# An antibody Fv against a YceI-like protein

The target, a lipid/polyisoprenoid-binding YceI-like domain-containing protein from a Gammaproteobacteria bacterium: MKNIDGIYKVDMLGPFGWEHFSPAFIHDGEYRSASAEHFTHGTYAAEDHGFQMEGNLTQHADHRLLFGRKDIKELPIKFIGRIDDDVIDGEARVTDGSRHSLRFRLNRLPSLN

The starting antibody Fv: VH: QVQLVQSGAEVKKPGSSVKVSCKASGGTFNDYATSWVRQAPGQGLEWMGWILPSIDSTHYAQKFQGRVTITADESTSTAYMELSSLRSEDTAVYYCARVDRGFSYWGQGTLVTVSS VL: DIQMTQSPSSLSASVGDRVTITCRASQGTSNRFNWYQQKPGKAPKLLIYDASKLQSGVPSRFSGSGSGTDFTLTISSLQPEDFATYYCQQLNGGTATFGQGTKVEIK

Here is the predicted structure of the unmutated complex.
């Protein structure tokens, strides 16, 4: 399986369609994304065309909560997706026993040299 | 191919309620928000609210807060909009729309006439 | 409360004309700004999303531009089938707001 390390544009399917979020950094087994509202840190595995990430979403501000989970600062999350060239798409799910989920897309950005 | 089919026209008396259904074809119903939009005769479009089943969440326009209820039945891929305490000015065509990049797919509309 | 004002309210134009419709939001917005076409007795049809992106199946004579509070829909060469009412829409803060509409009549 090719190395998928890189910087990715993150899109999530919200109430008004696909929305852009802060870039995600996929490097050396770790997935990281950060903004003023959210911080995500997790580990990922990629095999064949499959992608999985397990981690925590920390919500820094109450005014924009992903997954409709108001009043919860940290959420355990899992991404399950398919790798097709520079695109990873699938489902982001809260893993605390709820059934809350959103579709995601990761689009690999060009390398900066 | 996404299709949205709404329930038929209704005639209602002031003070009553109406519940309009919107059945979606396709297995991805829960992943997409359904919005409701109405249009009074000769008037423009007016957004009423949305439901996103995958996060069990709804949101309503302030004008309709307290009178509108939007629900979804995942097993039948059907969204519902209920408007209570009807008045003559609620006479309108009511549309459902699936939200993807914008309101990409629309139902055929349901005429609700409120008259004594 | 965000208000959306379209200009003009109506216009008459000839086949082949370039038509421009503008929409102004009362408050600063993102580029989450869409345009719709509605023909009598029909549901609206999405033309432009995110200010400038053309929806699949929409003729290339339609284009959108703008940012901030001012957005424009352009029809580069008006056709007989373009007789309709056009609506702008802003998506902001969990809400959607439509403009009041612009009726385009073909001479």
């Amino acid at each position: 399986m090719k190395n998928i390390d890189g910087i990715y544009k993150v899109d999530m399917l919200g109430p008004f369609g696909w929305e852009h979020f802060s870039p995600a950094f996929i490097h050396d087994g770790e997935y990281r994304s950060a903004s003023a509202e959210h911080f995500t840190h997790g580990t990922y595995a990629a095999e064949d065309h499959g992608f999985q990430m397990e981690g925590n979403l920390t919500q820094h501000a109450d005014h924009r909560l992903l997954f409709g989970r108001k009043d919860i600062k940290e959420l355990p999350i899992k991404f399950i997706g398919r790798i097709d060239d520079d695109v990873i798409d699938g489902e982001a799910r809260v893993t605390d026993g709820s059934r809350h989920s959103l579709r995601f897309r990761l689009n690999r950005l060009p390398s900066l040299n | 191919q996404v299709q949205l089919v709404q329930s038929g026209a209704e005639v209602k008396k002031p003070g009553s309620s109406v519940k309009v259904s919107c059945k979606a074809s396709g297995g991805t119903f829960n992943d997409y928000a359904t919005s409701w939009v109405r249009q009074a005769p000769g008037q423009g479009l007016e957004w009423m609210g949305w439901i996103l089943p995958s996060i069990d969440s709804t949101h309503y326009a302030q004008k309709f807060q307290g009178r509108v209820t939007i629900t979804a039945d995942e097993s039948t891929s059907t969204a519902y909009m209920e408007l209570s305490s009807l008045r003559s000015e609620d006479t309108a065509v009511y549309y459902c729309a699936r939200v993807d990049r914008g309101f990409s797919y629309w139902g055929q509309g349901t005429l609700v006439t409120v008259s004594s | 409360d965000i208000q959306m004002t379209q200009s003009p309210s109506s216009l008459s134009a000839s086949v082949g004309d370039r038509v421009t419709i503008t929409c102004r939001a009362s408050q600063g917005t993102s580029n989450r700004f869409n345009w719709y076409q509605q023909k009598p007795g029909k549901a609206p049809k999405l033309l432009i999303y995110d200010a400038s992106k053309l929806q699949s199946g929409v003729p290339s004579r339609f284009s959108g531009s703008g940012s901030g509070t001012d957005f424009t829909l352009t029809i580069s060469s008006l056709q007989p089938e373009d007789f309709a009412t056009y609506y702008c829409q802003q998506l902001n803060g969990g809400t959607a707001t439509f403009g009041q509409g612009t009726k385009v009549e073909i001479k």

The site centred on the target's G14–G17 loop, flanked by strand residues L13, W18 and E19, with F67, G68 and H100–R103 alongside. Antibody residues are marked heavy-chain or light-chain and numbered sequentially along each chain; unmarked residues are the target's. Nothing here was measured: every structure and outcome was computed.

## 1. Heavy-chain D56S+V99T

At the start, heavy-chain D56 rested against H100, and heavy-chain V99 against F16. In the D56S+V99T variant, the predicted interaction was weakened, so the starting design stayed. The threonine kept F16 and hydrogen-bonded to the backbones of P15 and G17, while the serine only grazed H100. That loss may have outweighed the new bonds.

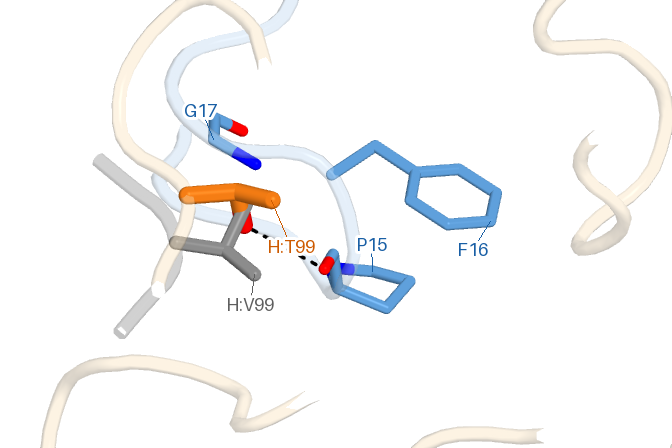
Heavy-chain V99T beside P15, F16 and G17, with the old side chain gray, the new one orange and target residues blue. In every panel, a dashed line is a polar contact in that particular model; the text goes by what most predictions agree on, which may be fewer bonds.

## 2. Heavy-chain S57T + light-chain G94D

Heavy-chain S57 had no lasting contact, and light-chain G94 brushed F16. What this pair produced was tighter predicted binding, and it became the best design so far. The aspartate formed a salt bridge with R64, the threonine grazed G68, and light-chain R32 settled against F16. The charge pairing plausibly helped, though neither substitution was tested alone.

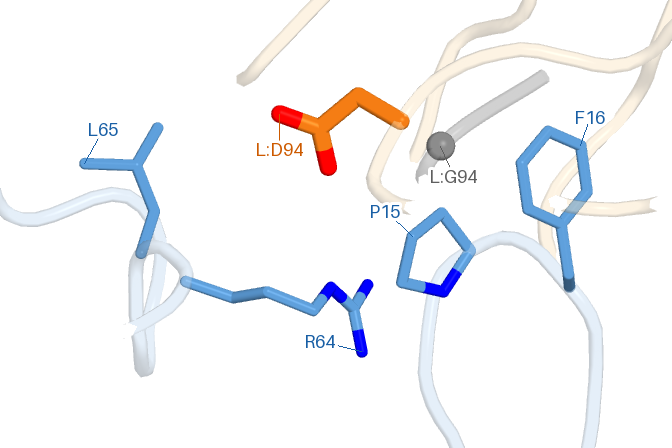
Light-chain G94D with F16, R64 and L65.

## 3. Heavy-chain S54D + light-chain T95G

Let's talk about heavy-chain S54, which hydrogen-bonded to the S101 backbone, and light-chain T95, which skimmed F16. These substitutions badly hurt predicted binding and were dropped. No reliable binding arrangement emerged. Perhaps aspartate fitted poorly against the backbone, or glycine loosened its loop.

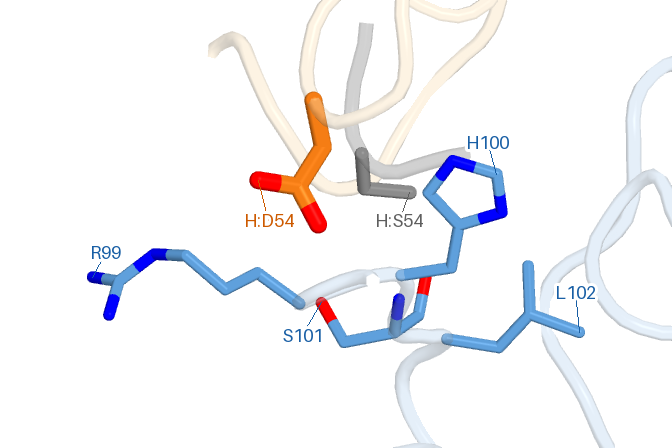
Heavy-chain S54D, overlaid on the earlier pose, near H100 and S101.

## 4. Heavy-chain T57P + light-chain A96Q

Heavy-chain T57 grazed G68, and light-chain A96 sat against F16. The expected effect on affinity was strongly detrimental, leaving design 2 ahead. The antibody could not be placed with confidence. Proline may have strained its loop, or glutamine crowded F16.

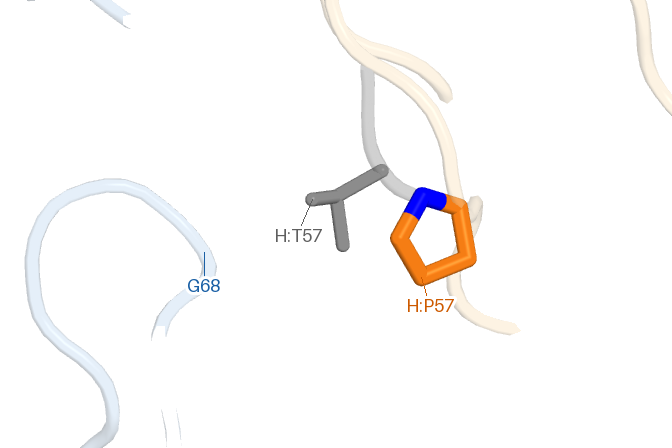
Heavy-chain T57P, overlaid on the earlier pose, near G68.

## 5. Heavy-chain I55Q + light-chain A96Y

Heavy-chain I55 nestled among F67, G68 and L102, while light-chain A96 met F16. In this variant, the modelled interaction was weaker than in design 2. Glutamine kept F67 and hydrogen-bonded to the G68 backbone but lost L102. Tyrosine touched F16, while heavy-chain F103 and light-chain R32 stopped packing there, suggesting that its bulk displaced neighbours.

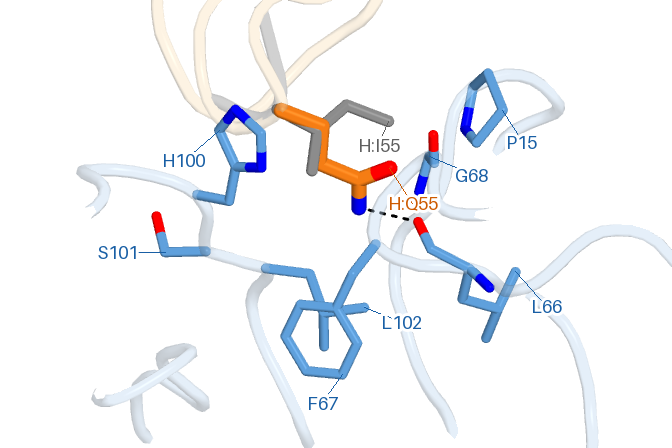
Heavy-chain I55Q with F67, G68 and L102.

## 6. Light-chain L91D+T95P

Light-chain L91 lay against F16, which light-chain T95 only brushed. What L91D+T95P produced was far weaker predicted binding, and both were discarded. Aspartate still met F16, while proline made no lasting contact. Burying a charge against a nonpolar ring was probably costly, and proline may have distorted the loop.

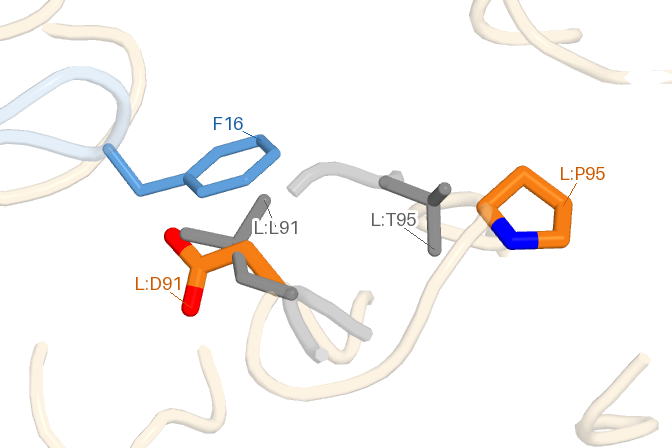
Light-chain L91D+T95P with F16.

## 7. Heavy-chain S54Y + light-chain R32L

Consider heavy-chain S54 again, bonded to S101, along with light-chain R32, which touched F16, hydrogen-bonded to its backbone and paired with E19. The substitutions severely hurt predicted binding, so design 2 stood. Without a dependable structure, crowding by tyrosine and loss of the salt bridge remained only possibilities.

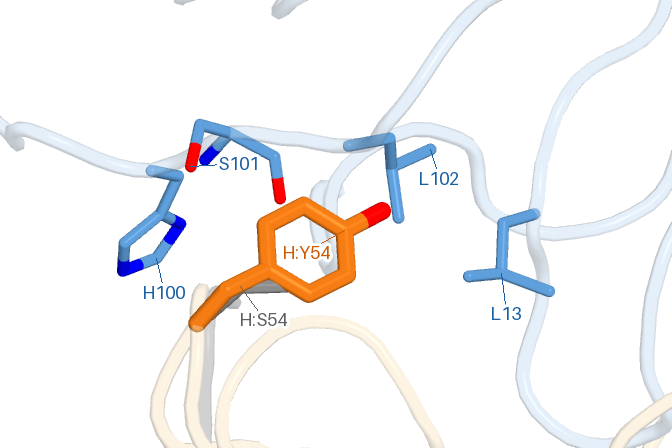
Heavy-chain S54Y, overlaid on the earlier pose, near L13, S101 and L102.

## 8. Heavy-chain F103N + light-chain D94K

Heavy-chain F103 pressed against F16, and light-chain D94 paired with R64. The computed effect on affinity was highly detrimental, and neither substitution was kept. The modelled complex was uncertain, but asparagine removed an aromatic partner for F16, and lysine could have repelled R64.

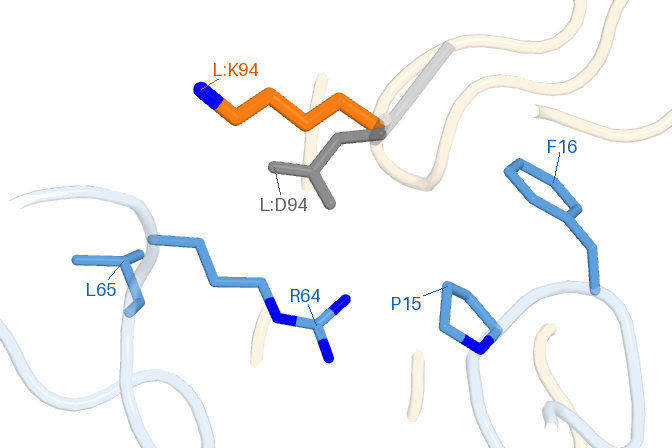
Light-chain D94K with F16, R64 and L65.

## 9. Heavy-chain D31K + light-chain R32G

Heavy-chain D31 formed a salt bridge with R103 but sat near the similarly charged E91; light-chain R32 engaged F16 and E19. In this variant, the predicted interaction was weakened relative to design 2. Lysine paired with E91, hydrogen-bonded to S101 and still touched R103. However, glycine lost contact, and heavy-chain D100 lost its backbone bond to W18. Those losses apparently dominated.

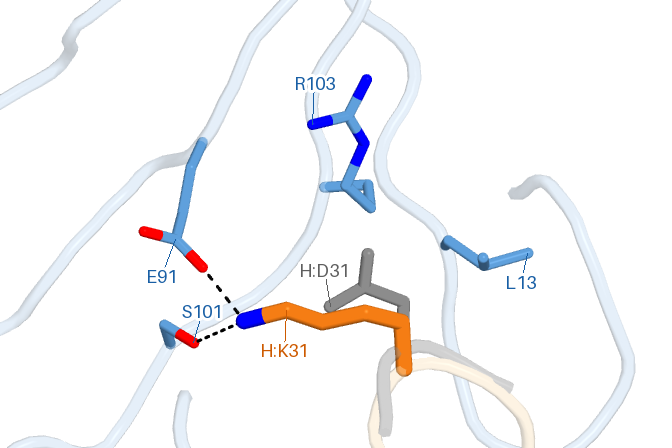
Heavy-chain D31K with E91, S101 and R103.

## 10. Light-chain L91F+D94S

Light-chain L91 contacted F16, and light-chain D94 bridged to R64. What L91F+D94S produced was weaker modelled binding, so design 2 remained. Phenylalanine still met F16, but light-chain R32 stopped packing there, and serine merely skimmed F16 and L65. Losing the salt bridge likely contributed.

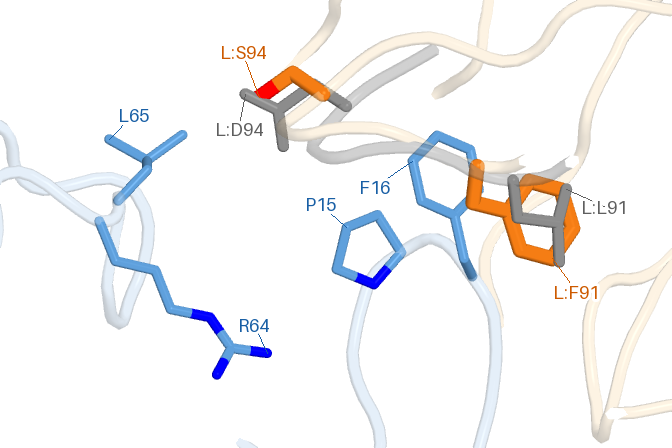
Light-chain L91F+D94S with F16, R64 and L65.

## 11. Heavy-chain A33V+W50M

Let's turn to heavy-chain A33, against P15, and heavy-chain W50, against P15 and F16. A33V+W50M greatly hurt predicted binding and was set aside. No trustworthy placement emerged. Valine may have crowded P15, or methionine failed to replace tryptophan's broad, flat surface.

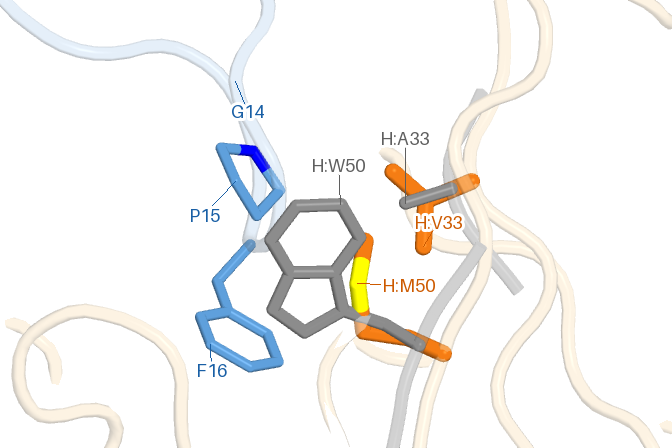
Heavy-chain A33V+W50M with G14, P15 and F16.

## 12. Heavy-chain V99S+R101Y

Heavy-chain V99 touched F16, while heavy-chain R101 had no stable partner on the target. The expected effect on affinity was beneficial, making this the best design so far. Serine kept F16, and tyrosine lay against W18. Light-chain R32 shifted from F16 toward E19. The added aromatic contact was a plausible cause, although the serine could also have contributed.

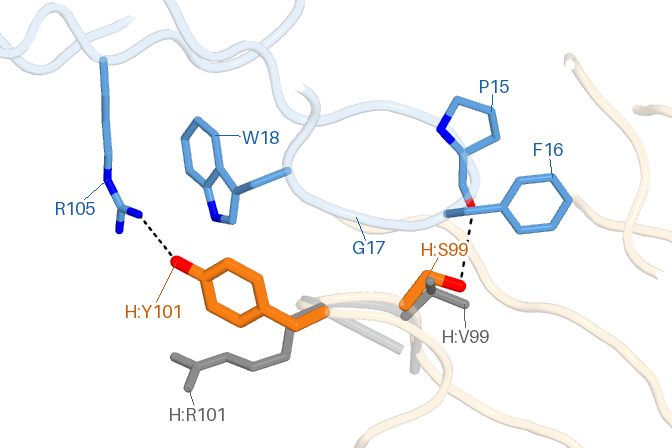
Heavy-chain V99S+R101Y with F16, W18 and R105.

## 13. Light-chain R32K+T95D

Light-chain R32 now paired with E19 but lay near the positive R64, and light-chain T95 brushed F16. In this variant, the predicted interaction was roughly preserved, and design 12 stayed. Lysine only grazed W18 and E19, the new aspartate skimmed F16, and light-chain D94 gained contact with L65. Small gains may have offset the lost salt bridge.

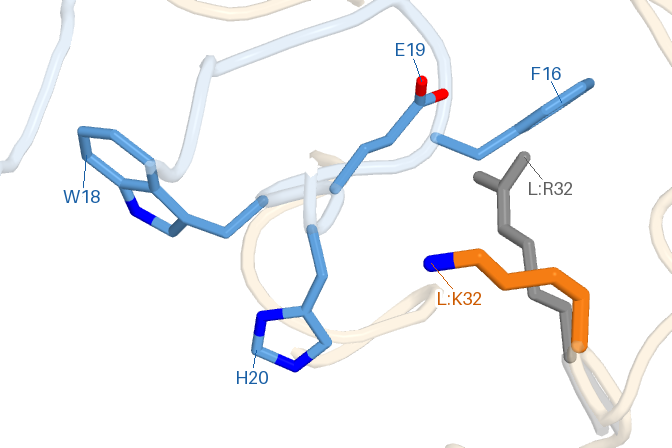
Light-chain R32K with F16, W18 and E19.

## 14. Heavy-chain A33Q+L52Y

Heavy-chain A33 and L52 both rested on P15. What A33Q+L52Y produced was weaker predicted binding than design 12. Yet both kept P15, glutamine hydrogen-bonded to the G14 and P15 backbones, and tyrosine bonded to the L13 backbone while touching L13, G14 and L102. These contacts did not explain the result; burying larger polar groups may have carried a cost.

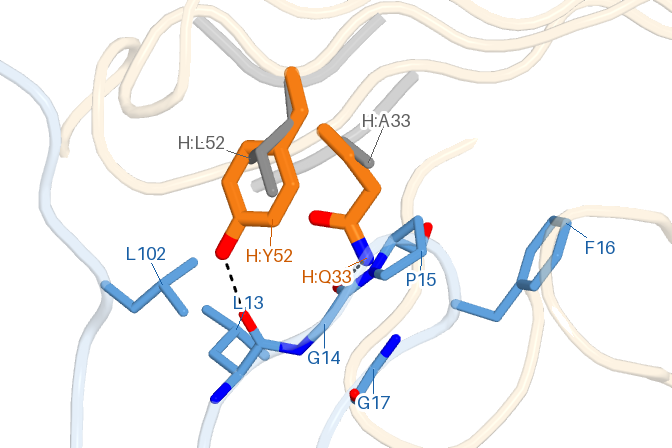
Heavy-chain A33Q+L52Y with L13, G14, P15 and L102.

## 15. Heavy-chain T28S+D100E

Let's look at heavy-chain T28, which made no persistent contact, and heavy-chain D100, which hydrogen-bonded to W18. T28S+D100E helped predicted binding and gave the best design so far. Serine stayed clear of the target, glutamate kept only the backbone-to-backbone bond with W18, and light-chain R32 lost its packing against E19. The contacts offered no clear explanation.

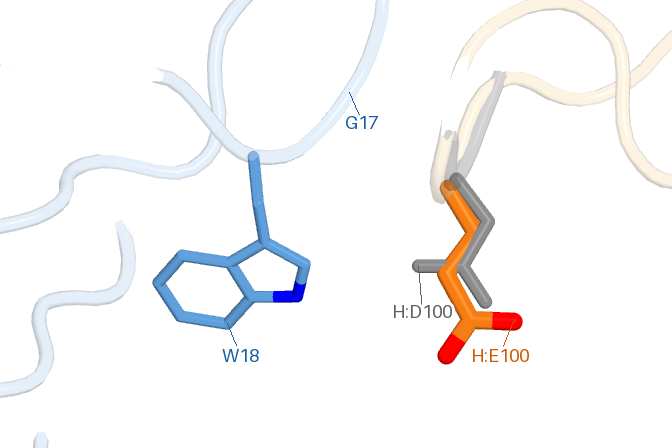
Heavy-chain D100E with G17 and W18.

## What the predictions favored

Design 15 was best overall, with far better predicted binding than the start. It carried heavy-chain T28S+S57T+V99S+D100E+R101Y and light-chain G94D.

Its sequence: VH: QVQLVQSGAEVKKPGSSVKVSCKASGGSFNDYATSWVRQAPGQGLEWMGWILPSIDTTHYAQKFQGRVTITADESTSTAYMELSSLRSEDTAVYYCARSEYGFSYWGQGTLVTVSS VL: DIQMTQSPSSLSASVGDRVTITCRASQGTSNRFNWYQQKPGKAPKLLIYDASKLQSGVPSRFSGSGSGTDFTLTISSLQPEDFATYYCQQLNGDTATFGQGTKVEIK

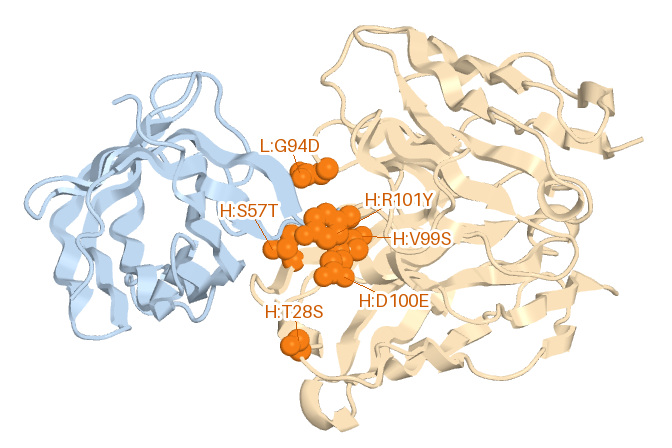
The final complex, with the target pale blue, the antibody pale orange and side chains that differ from the start as orange spheres.

The predictions favored a largely nonpolar pocket around P15 and F16: aromatic heavy-chain W50 and F103, aliphatic heavy-chain L52 and light-chain L91, and small heavy-chain A33 and light-chain A96. Beside it, they favored small heavy-chain S54 against the S101 backbone and hydrophobic heavy-chain I55 against F67 and L102.

Heavy-chain S99, E100 and G102 hydrogen-bonded to the target's backbone, while aromatic heavy-chain Y101 met W18 and bonded to R105. Positive light-chain R32 complemented E19, though a lysine-containing variant fared similarly. Negative light-chain D94 also appeared useful, although its bridge to R64 was not among the final contacts.

Because substitutions came in pairs, each preference remained an inference. Still, the predictions argued against crowding the small positions, putting charge into the F16 pocket, removing its aromatic walls, or trading existing packing for extra hydrogen bonds.